# Designing a minibinder for signal peptidase I

The target is signal peptidase I from Mycobacteriaceae.

Target sequence: MSYDIEFWRTEPAEGLNDPNIYRPFKTSSTLSQKVVDFMEEPDVLALAEGYEISDATTGIQLRYTRDAVVIHISYGHKDDPDSVIQTAYAIAKIVEHETGLTGYDPQIEERTGATQRAVEAYRYGIEMTQQVATNS

Starting binder sequence: SSRELREVVEVLRDLFRANPGDELDDFTEGIVFVGLYQIVKILDKAGMSKEEIIDETMNRLADVVKSEKGKEKRVATLEYIVDTYRAKKRRRAQ

Here is the predicted structure of the unmutated complex.
Amino acid sequence: MSYDIEFWRTEPAEGLNDPNIYRPFKTSSTLSQKVVDFMEEPDVLALAEGYEISDATTGIQLRYTRDAVVIHISYGHKDDPDSVIQTAYAIAKIVEHETGLTGYDPQIEERTGATQRAVEAYRYGIEMTQQVATNS
Amino acid sequence: SSRELREVVEVLRDLFRANPGDELDDFTEGIVFVGLYQIVKILDKAGMSKEEIIDETMNRLADVVKSEKGKEKRVATLEYIVDTYRAKKRRRAQ
Repeated sequence: MSYDIEFWRTEPAEGLNDPNIYRPFKTSSTLSQKVVDFMEEPDVLALAEGYEISDATTGIQLRYTRDAVVIHISYGHKDDPDSVIQTAYAIAKIVEHETGLTGYDPQIEERTGATQRAVEAYRYGIEMTQQVATNS
Repeated sequence: SSRELREVVEVLRDLFRANPGDELDDFTEGIVFVGLYQIVKILDKAGMSKEEIIDETMNRLADVVKSEKGKEKRVATLEYIVDTYRAKKRRRAQ
């Protein structure tokens, strides 16, 4: 279970009613470098179909393939939730700039950027994950 | 530091691309950066200096870099080297 950030080809509000929301997105030769530069201690993994860049300190993982970009944030890390969300949303901004995709946060049902609401949702997910671990 | 490792990766990428006609599409360029960064980080953790890392990595790529057919082989060779390092990382994690 993770806090997810999605990337869409159109604005979420426009895309809900647009039958042509699926089109190829621009790939980027510099996205990986910019994300690595942004993370203090990135751990990286090249794959046949793309790559993953992760930071064990924050629990943030970016996965980039020809078909999709996704950010996953672990609930199991004990870092400051405000800082983790701010970092994830900053990475989402890098993705938007490099690819032209629109970042979307399905936990709060909004475009990325509503930091206070996202922090609240992330804290709730942390609490739920801790509650499940305690009961098992 | 990550800045120092990135600088080593940039040197390797420039040397990797030095041959005429060696252009990669944007997506593959991103994979090359990640793969080189992964190699550099493993060798740095093994205690190699920046110069040793460059020499070691270029030695592994030597036949590909010098070859006229090396454009296609470079990508495939880098992916193979990355796969080799991923296999080593998994074994260490066991």

Every structure and outcome here is computed, with a model's assessment of the interface standing in for any measurement of binding.

## The rim and the central helix

Let's begin with S2->A and R86->K, in the binder's first and fourth helices. This mutant ranks about the same, so the parent sequence stays. Neither original residue holds a steady contact, and A2 and K86 only graze the target's E40 and L45, probably too lightly to matter.

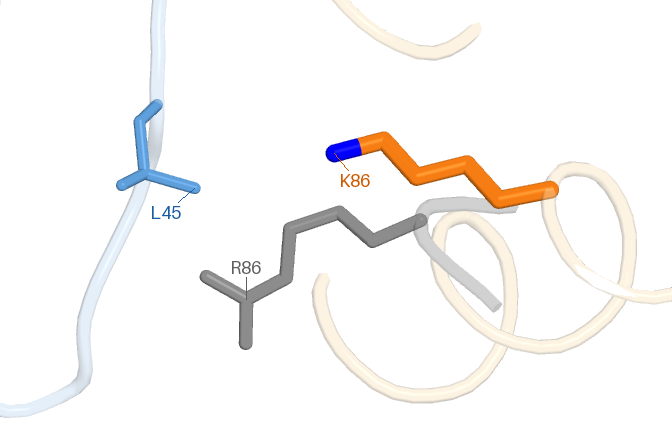
R86->K near target L45, with the old binder laid onto the new pose, the old side chain gray, the new one orange and target residues blue. Here and below, any dashes link polar atoms that lie close in one sampled model; the description keeps to bonds found in a majority of the models.

Next come E10->T and K41->G, and predicted affinity falls. In the parent sequence, E10 hydrogen-bonds to target Q33, and K41 to the backbone of target P42. The model cannot place the mutant reliably. Shorter side chains may lose both bonds, and glycine may loosen the binder's central, second helix.

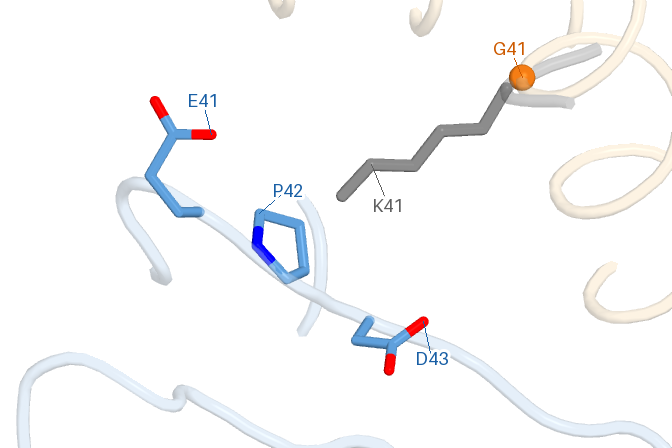
K41->G with target E41, P42 and D43.

With G30->V and Y37->M, both on that helix, the binder underperforms in silico. G30 makes a backbone hydrogen bond to target S32, while Y37 rests against target V36, P42 and V44. The new pose is uncertain, but valine could crowd a close approach, and methionine lacks tyrosine's broad ring.

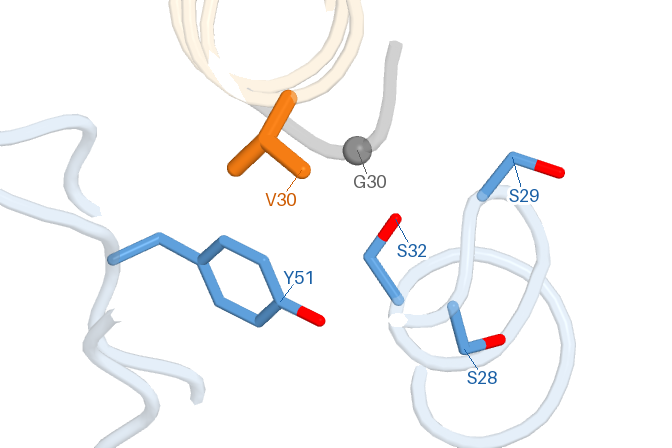
G30->V laid onto the earlier pose, with target S28, S29, S32 and Y51.

Now take E10->Q with R86->L. This mutant is predicted to bind better and becomes the parent sequence. Q10 merely brushes target Q33, and L86 has no stable partner, so the substituted sites don't explain the gain. It may come indirectly through binder K41, which adds a salt bridge to target D43 and a hydrogen bond to the target's E41 backbone.

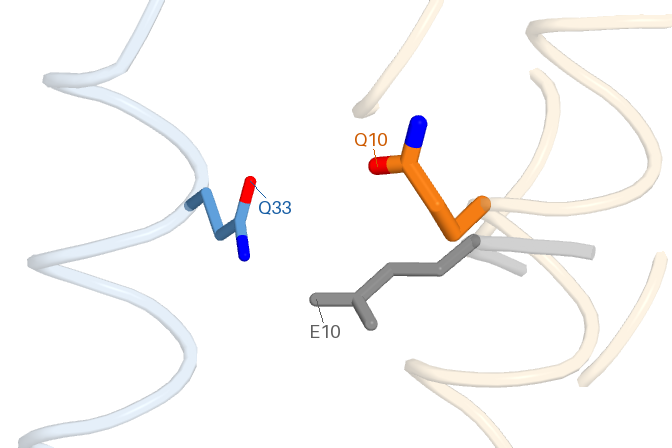
E10->Q beside target Q33.

Combining R13->Q and D25->L ranks far lower. R13, in the first helix, only skims target S29 and Q33, while D25, in a binder loop, forms a salt bridge with target R66. No dependable pose emerges. Leucine cannot make that bridge, though we can't separate its effect from that of Q13.

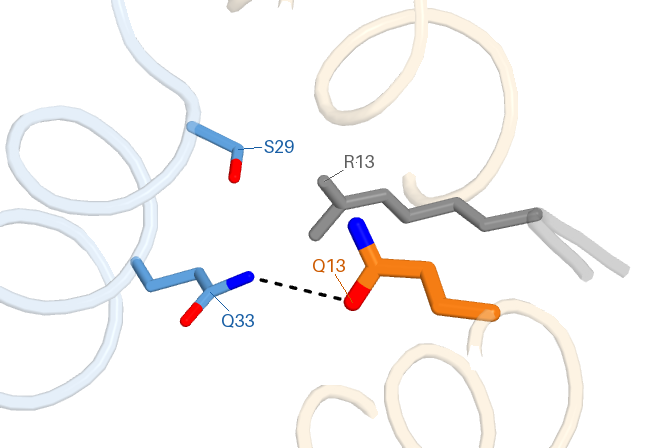
R13->Q with target S29 and Q33.

For R6->K with F33->I, predicted affinity drops. The binder's R6 forms a salt bridge with target D37, and F33 lies against S32, Q33 and V36 on the same target helix. The mutant's placement is unclear. Lysine keeps the charge but has less reach, and isoleucine, branched near its backbone, may fit this surface awkwardly.

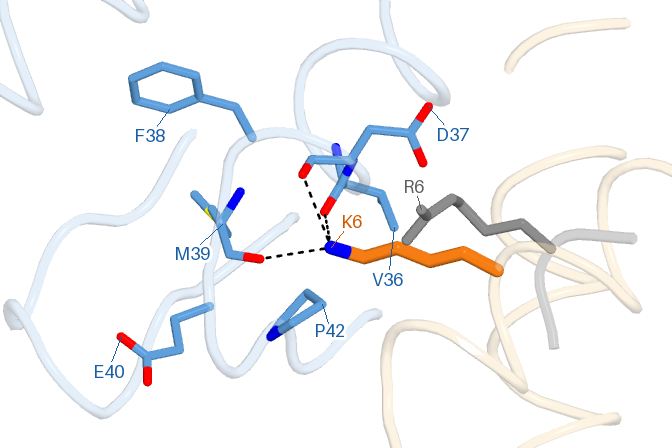
R6->K with target V36, D37, F38, M39, E40 and P42.

## Along the target's helix and strands

Our next mutant carries D25->L, I31->Y and K41->D, and is predicted to bind much worse. It removes the charges that pair with target R66 and D43, and puts a large ring where binder I31 meets target G50. With no trustworthy pose, crowding and lost salt bridges are both plausible causes.

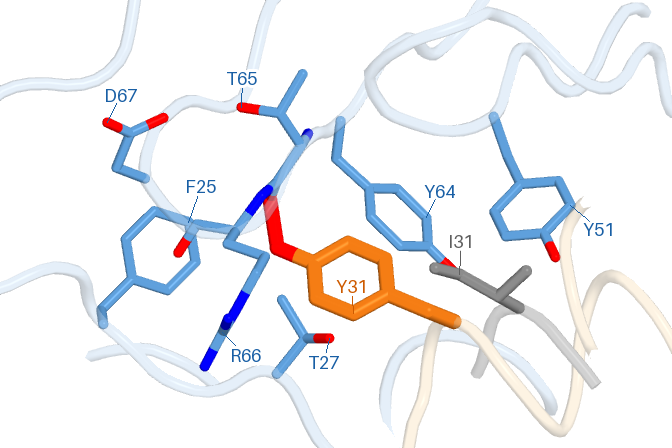
I31->Y with target F25, T27, Y51, Y64, T65, R66 and D67.

Together, D26->L, G30->N and I31->W underperform badly in silico. D26 sits against the target's T27–S29 loop, with G30 at target S32 and I31 at target G50. The model settles on no clear arrangement. Enlarging all these residues may overfill the interface, but none can be blamed individually.

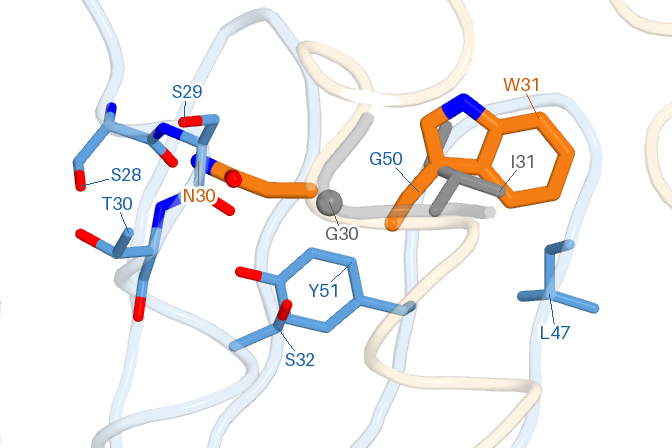
G30->N and I31->W laid onto the earlier pose, with target S28, S29, T30, S32, L47, G50 and Y51.

Then we have R6->K with F33->L. Predicted affinity rises sharply, and this is the new parent sequence. K6 gives up the salt bridge to target D37, and L33 keeps target S32 and Q33 but leaves V36. Elsewhere, binder V11 gains target L47, V34 gains target I53, and T28 hydrogen-bonds to target R66, while K41 loses its bond to the target's E41 backbone.

The earlier R6->K mutant differs only in having isoleucine at 33, so the model clearly prefers leucine of the two. Perhaps its shape lets the helix settle more closely.

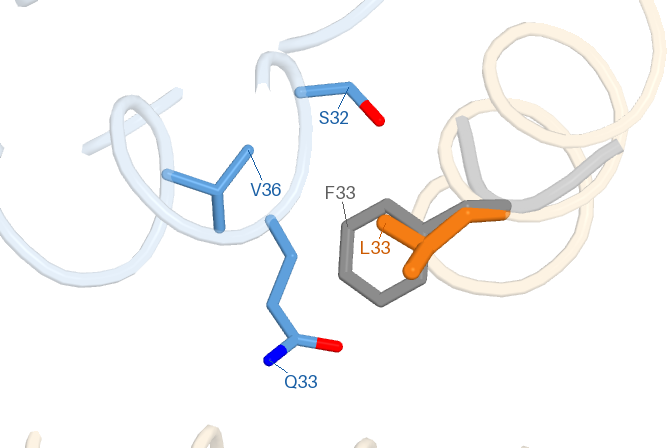
F33->L with target S32, Q33 and V36.

Pairing V11->Y with F27->S ranks much lower. V11 touches target L47, and F27, early in the central helix, spreads across target T27, E49, G50 and Y64 through R66. The resulting pose is unreliable. Serine probably leaves that surface uncovered, and tyrosine may be too bulky at 11.

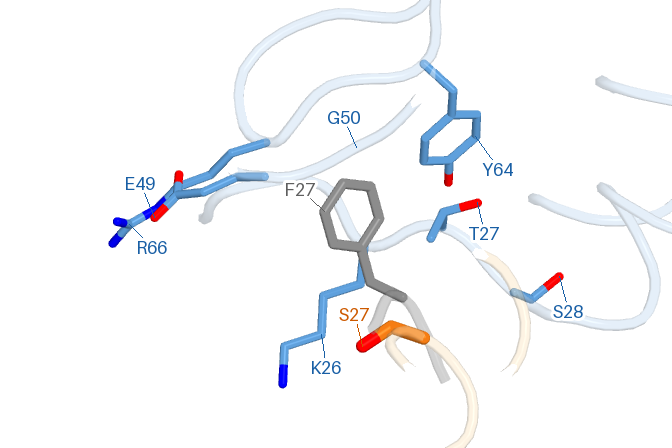
F27->S with target K26, T27, S28, E49, G50, Y64 and R66.

The mutant with D25->N, G30->N and K41->E outperforms the parent sequence in silico and takes its place. Where glycine offered only backbone, N30 adds hydrogen bonds to the target's S28, L31 and S32 backbone and nestles against S29 and Y51. An amide, which both donates and accepts hydrogen bonds, suits this start of a target helix.

There are apparent costs. The salt bridge to target R66 goes, binder E41 sits near the like-charged target D43, and binder T28 and R92 lose their links to target R66 and E41. Binder F27 also trades target T27 for P24. N30 is the likeliest source of the gain, although no mutant isolates it.

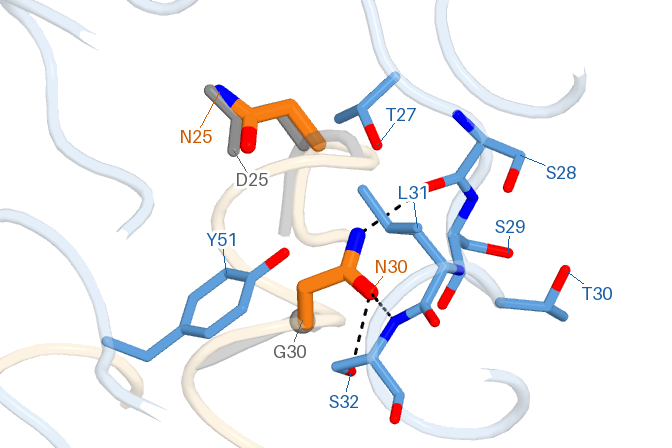
G30->N and D25->N with target T27, S28, S29, T30, L31, S32 and Y51.

## The fourth helix and the central contacts

Consider I31->L with Y80->L, for which predicted affinity falls steeply. I31 meets target G50, while Y80, on the fourth helix, leans on target Q33 and D37 and hydrogen-bonds to the latter. The model finds no convincing pose. Leucine cannot supply tyrosine's hydrogen bond, and the altered branching at 31 may also matter.

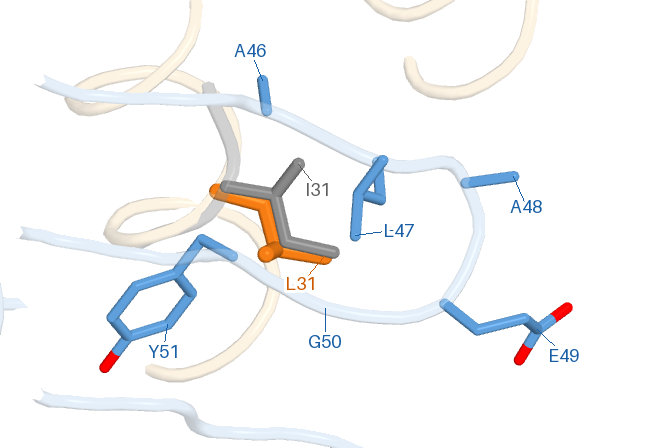
I31->L laid onto the earlier pose, with target A46, L47, A48, E49, G50 and Y51.

F27->Q and L33->M give a mutant that is predicted to bind far worse. F27 covers target P24, E49, G50, Y64 and T65, and L33 lies on target S32 and Q33. The docking is uncertain, but flexible chains may replace a flat ring and a compact leucine poorly.

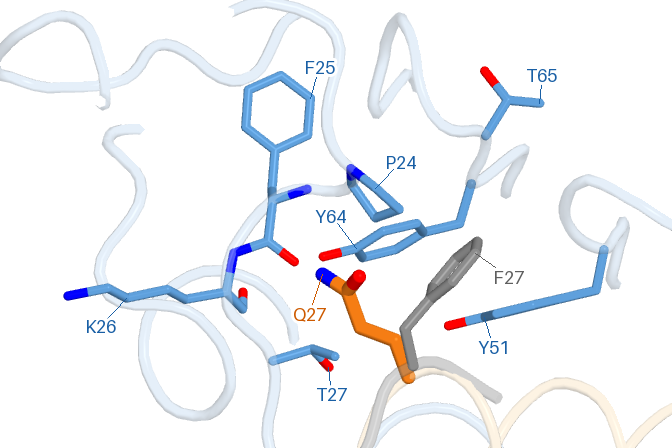
F27->Q laid onto the earlier pose, with target P24, F25, K26, T27, Y51, Y64 and T65.

With Y80->W and R92->K, the design ranks far lower. Y80 had held target Q33 and D37, and R92 had hydrogen-bonded to the target's E40 backbone. The binder now adopts a different pose, with W80 against target M1, Y75, Y124, G125 and M128, and K92 without a lasting contact. These conservative-looking substitutions may undermine the original fit.

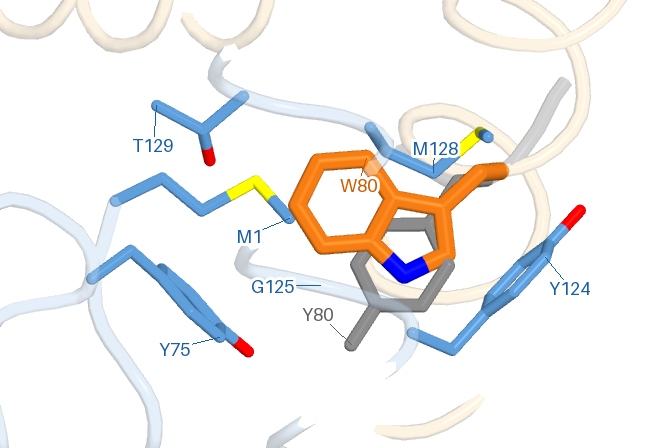
Y80->W, with the old binder laid onto the new pose, near target M1, Y75, Y124, G125, M128 and T129.

Next, L15->F, I31->L and R91->K underperform by a wide margin in silico. Position 15 loses a faint touch on target A48, and 91 stays unengaged. Binder L31 shifts from target G50 to Y51 and Y64, while F27 loses target P24 and E49, and Y80 loses its packing against target D37. A small change in shape may be displacing the aromatic anchors.

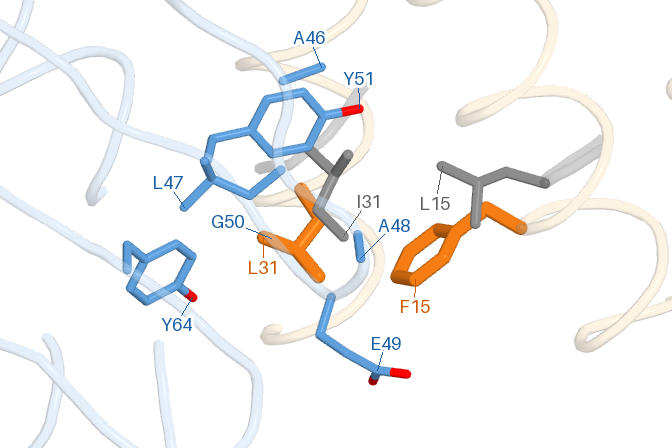
I31->L and L15->F with target A46, L47, A48, E49, G50, Y51 and Y64.

## The ends and middle of the central helix

Substituting D26->Q and E41->Q in the binder lowers predicted affinity greatly. Q26 keeps the target's T27–S29 loop, and Q41 swaps a like-charge encounter with target D43 for a hydrogen bond to the target's P42 backbone. Binder I31 even gains target Y51. Those contacts don't explain the drop, but F27 and Y80 lose the same packing as in the previous mutant, suggesting a poorer overall fit.

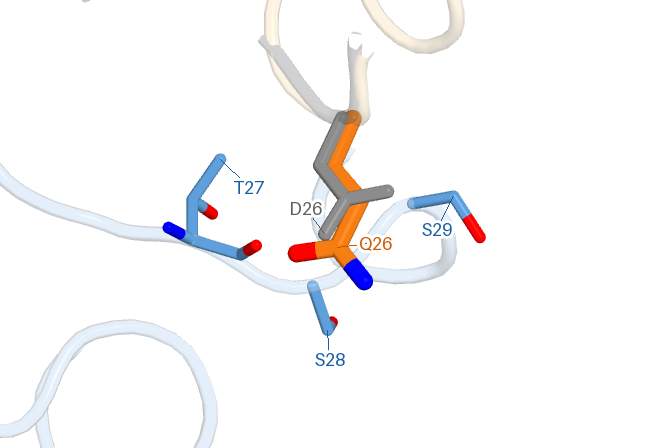
D26->Q with target T27, S28 and S29.

N30->D with G35->N is predicted to bind much worse. N30 bonds to the target's backbone around S28–S32, and G35 just reaches target A46. The pose is poorly defined. Aspartate cannot donate hydrogen bonds as the amide does, and there may be little room for a side chain at 35.

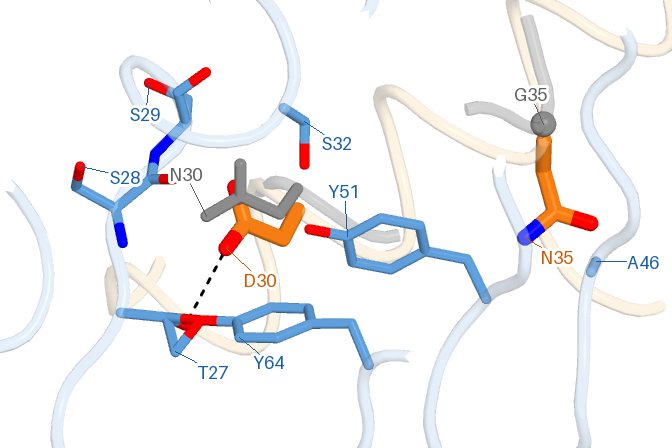
N30->D and G35->N with target T27, S28, S29, S32, A46, Y51 and Y64.

For F27->E and Q38->L, the ranking is far lower. Besides F27's broad contact, the parent sequence has Q38 lying along target V44 and L45 and hydrogen-bonding to the backbone of A46. The mutant sits differently, with neither new residue steadily engaged. Glutamate probably suits the ring's site poorly, and leucine's side chain cannot bond to the strand.

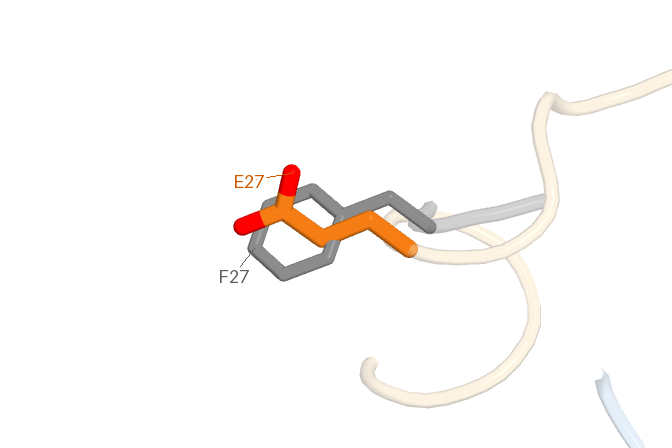
F27->E, with the old binder laid onto the new pose and no target residue close enough to draw.

With N30->L and I31->L, predicted affinity plunges, and the parent sequence stands. These substitutions remove the amide at target S28–S32 and reshape the contact with target G50. The model offers no firm pose, but leucine at 30 would likely leave the target's backbone groups without partners.

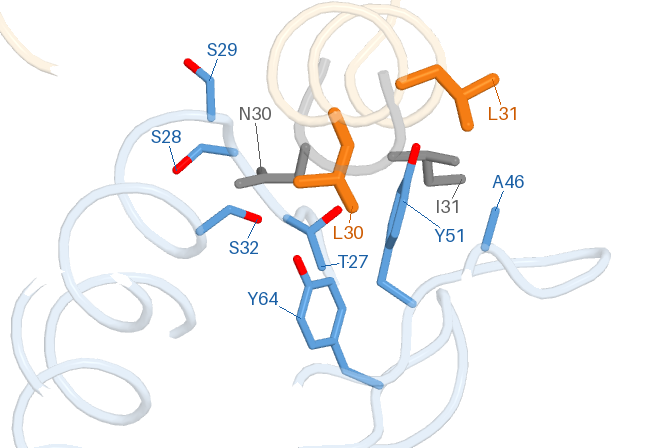
N30->L and I31->L with target T27, S28, S29, S32, A46, Y51 and Y64.

## What this target asks of a binder

The best design carries R6->K, E10->Q, D25->N, G30->N, F33->L, K41->E and R86->L. It is predicted to bind far better than the start, with a confidently modelled interface.

Final binder sequence: SSRELKEVVQVLRDLFRANPGDELNDFTENIVLVGLYQIVEILDKAGMSKEEIIDETMNRLADVVKSEKGKEKRVATLEYIVDTYLAKKRRRAQ

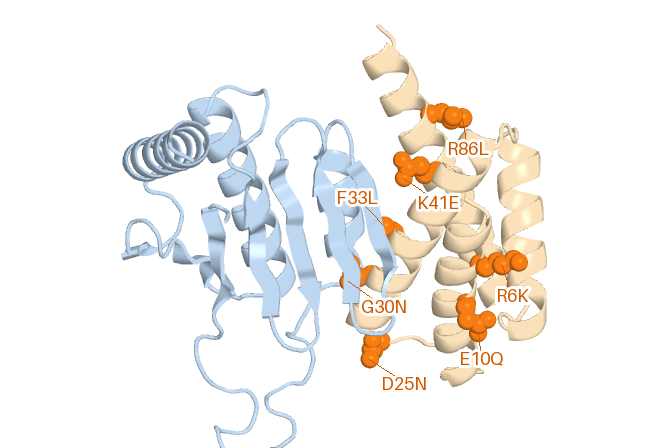
The final complex, with the target pale blue, the binder pale orange and side chains that differ from the start as orange spheres.

The predictions favor a central helix with an aromatic ring at 27 against target G50 and Y64, an amide at 30 for the S28–S32 backbone, isoleucine at 31, and leucine at 33 against the target's helix. Binder V34 and Y37 supply hydrophobic packing around target V44, and Q38 offers a hydrogen bond to the strand at target A46. On the fourth helix, Y80, K88 and R92 provide hydrogen-bond donors for the target's D37–E40 stretch.

The predictions disfavor polar replacements at 27, valine, leucine or aspartate at 30, leucine or aromatics at 31, and losing tyrosine at 80, although each was tried only alongside other substitutions. Salt bridges from binder positions 6, 25 and 41 appear dispensable when close packing and hydrogen bonds to the target's backbone are in place.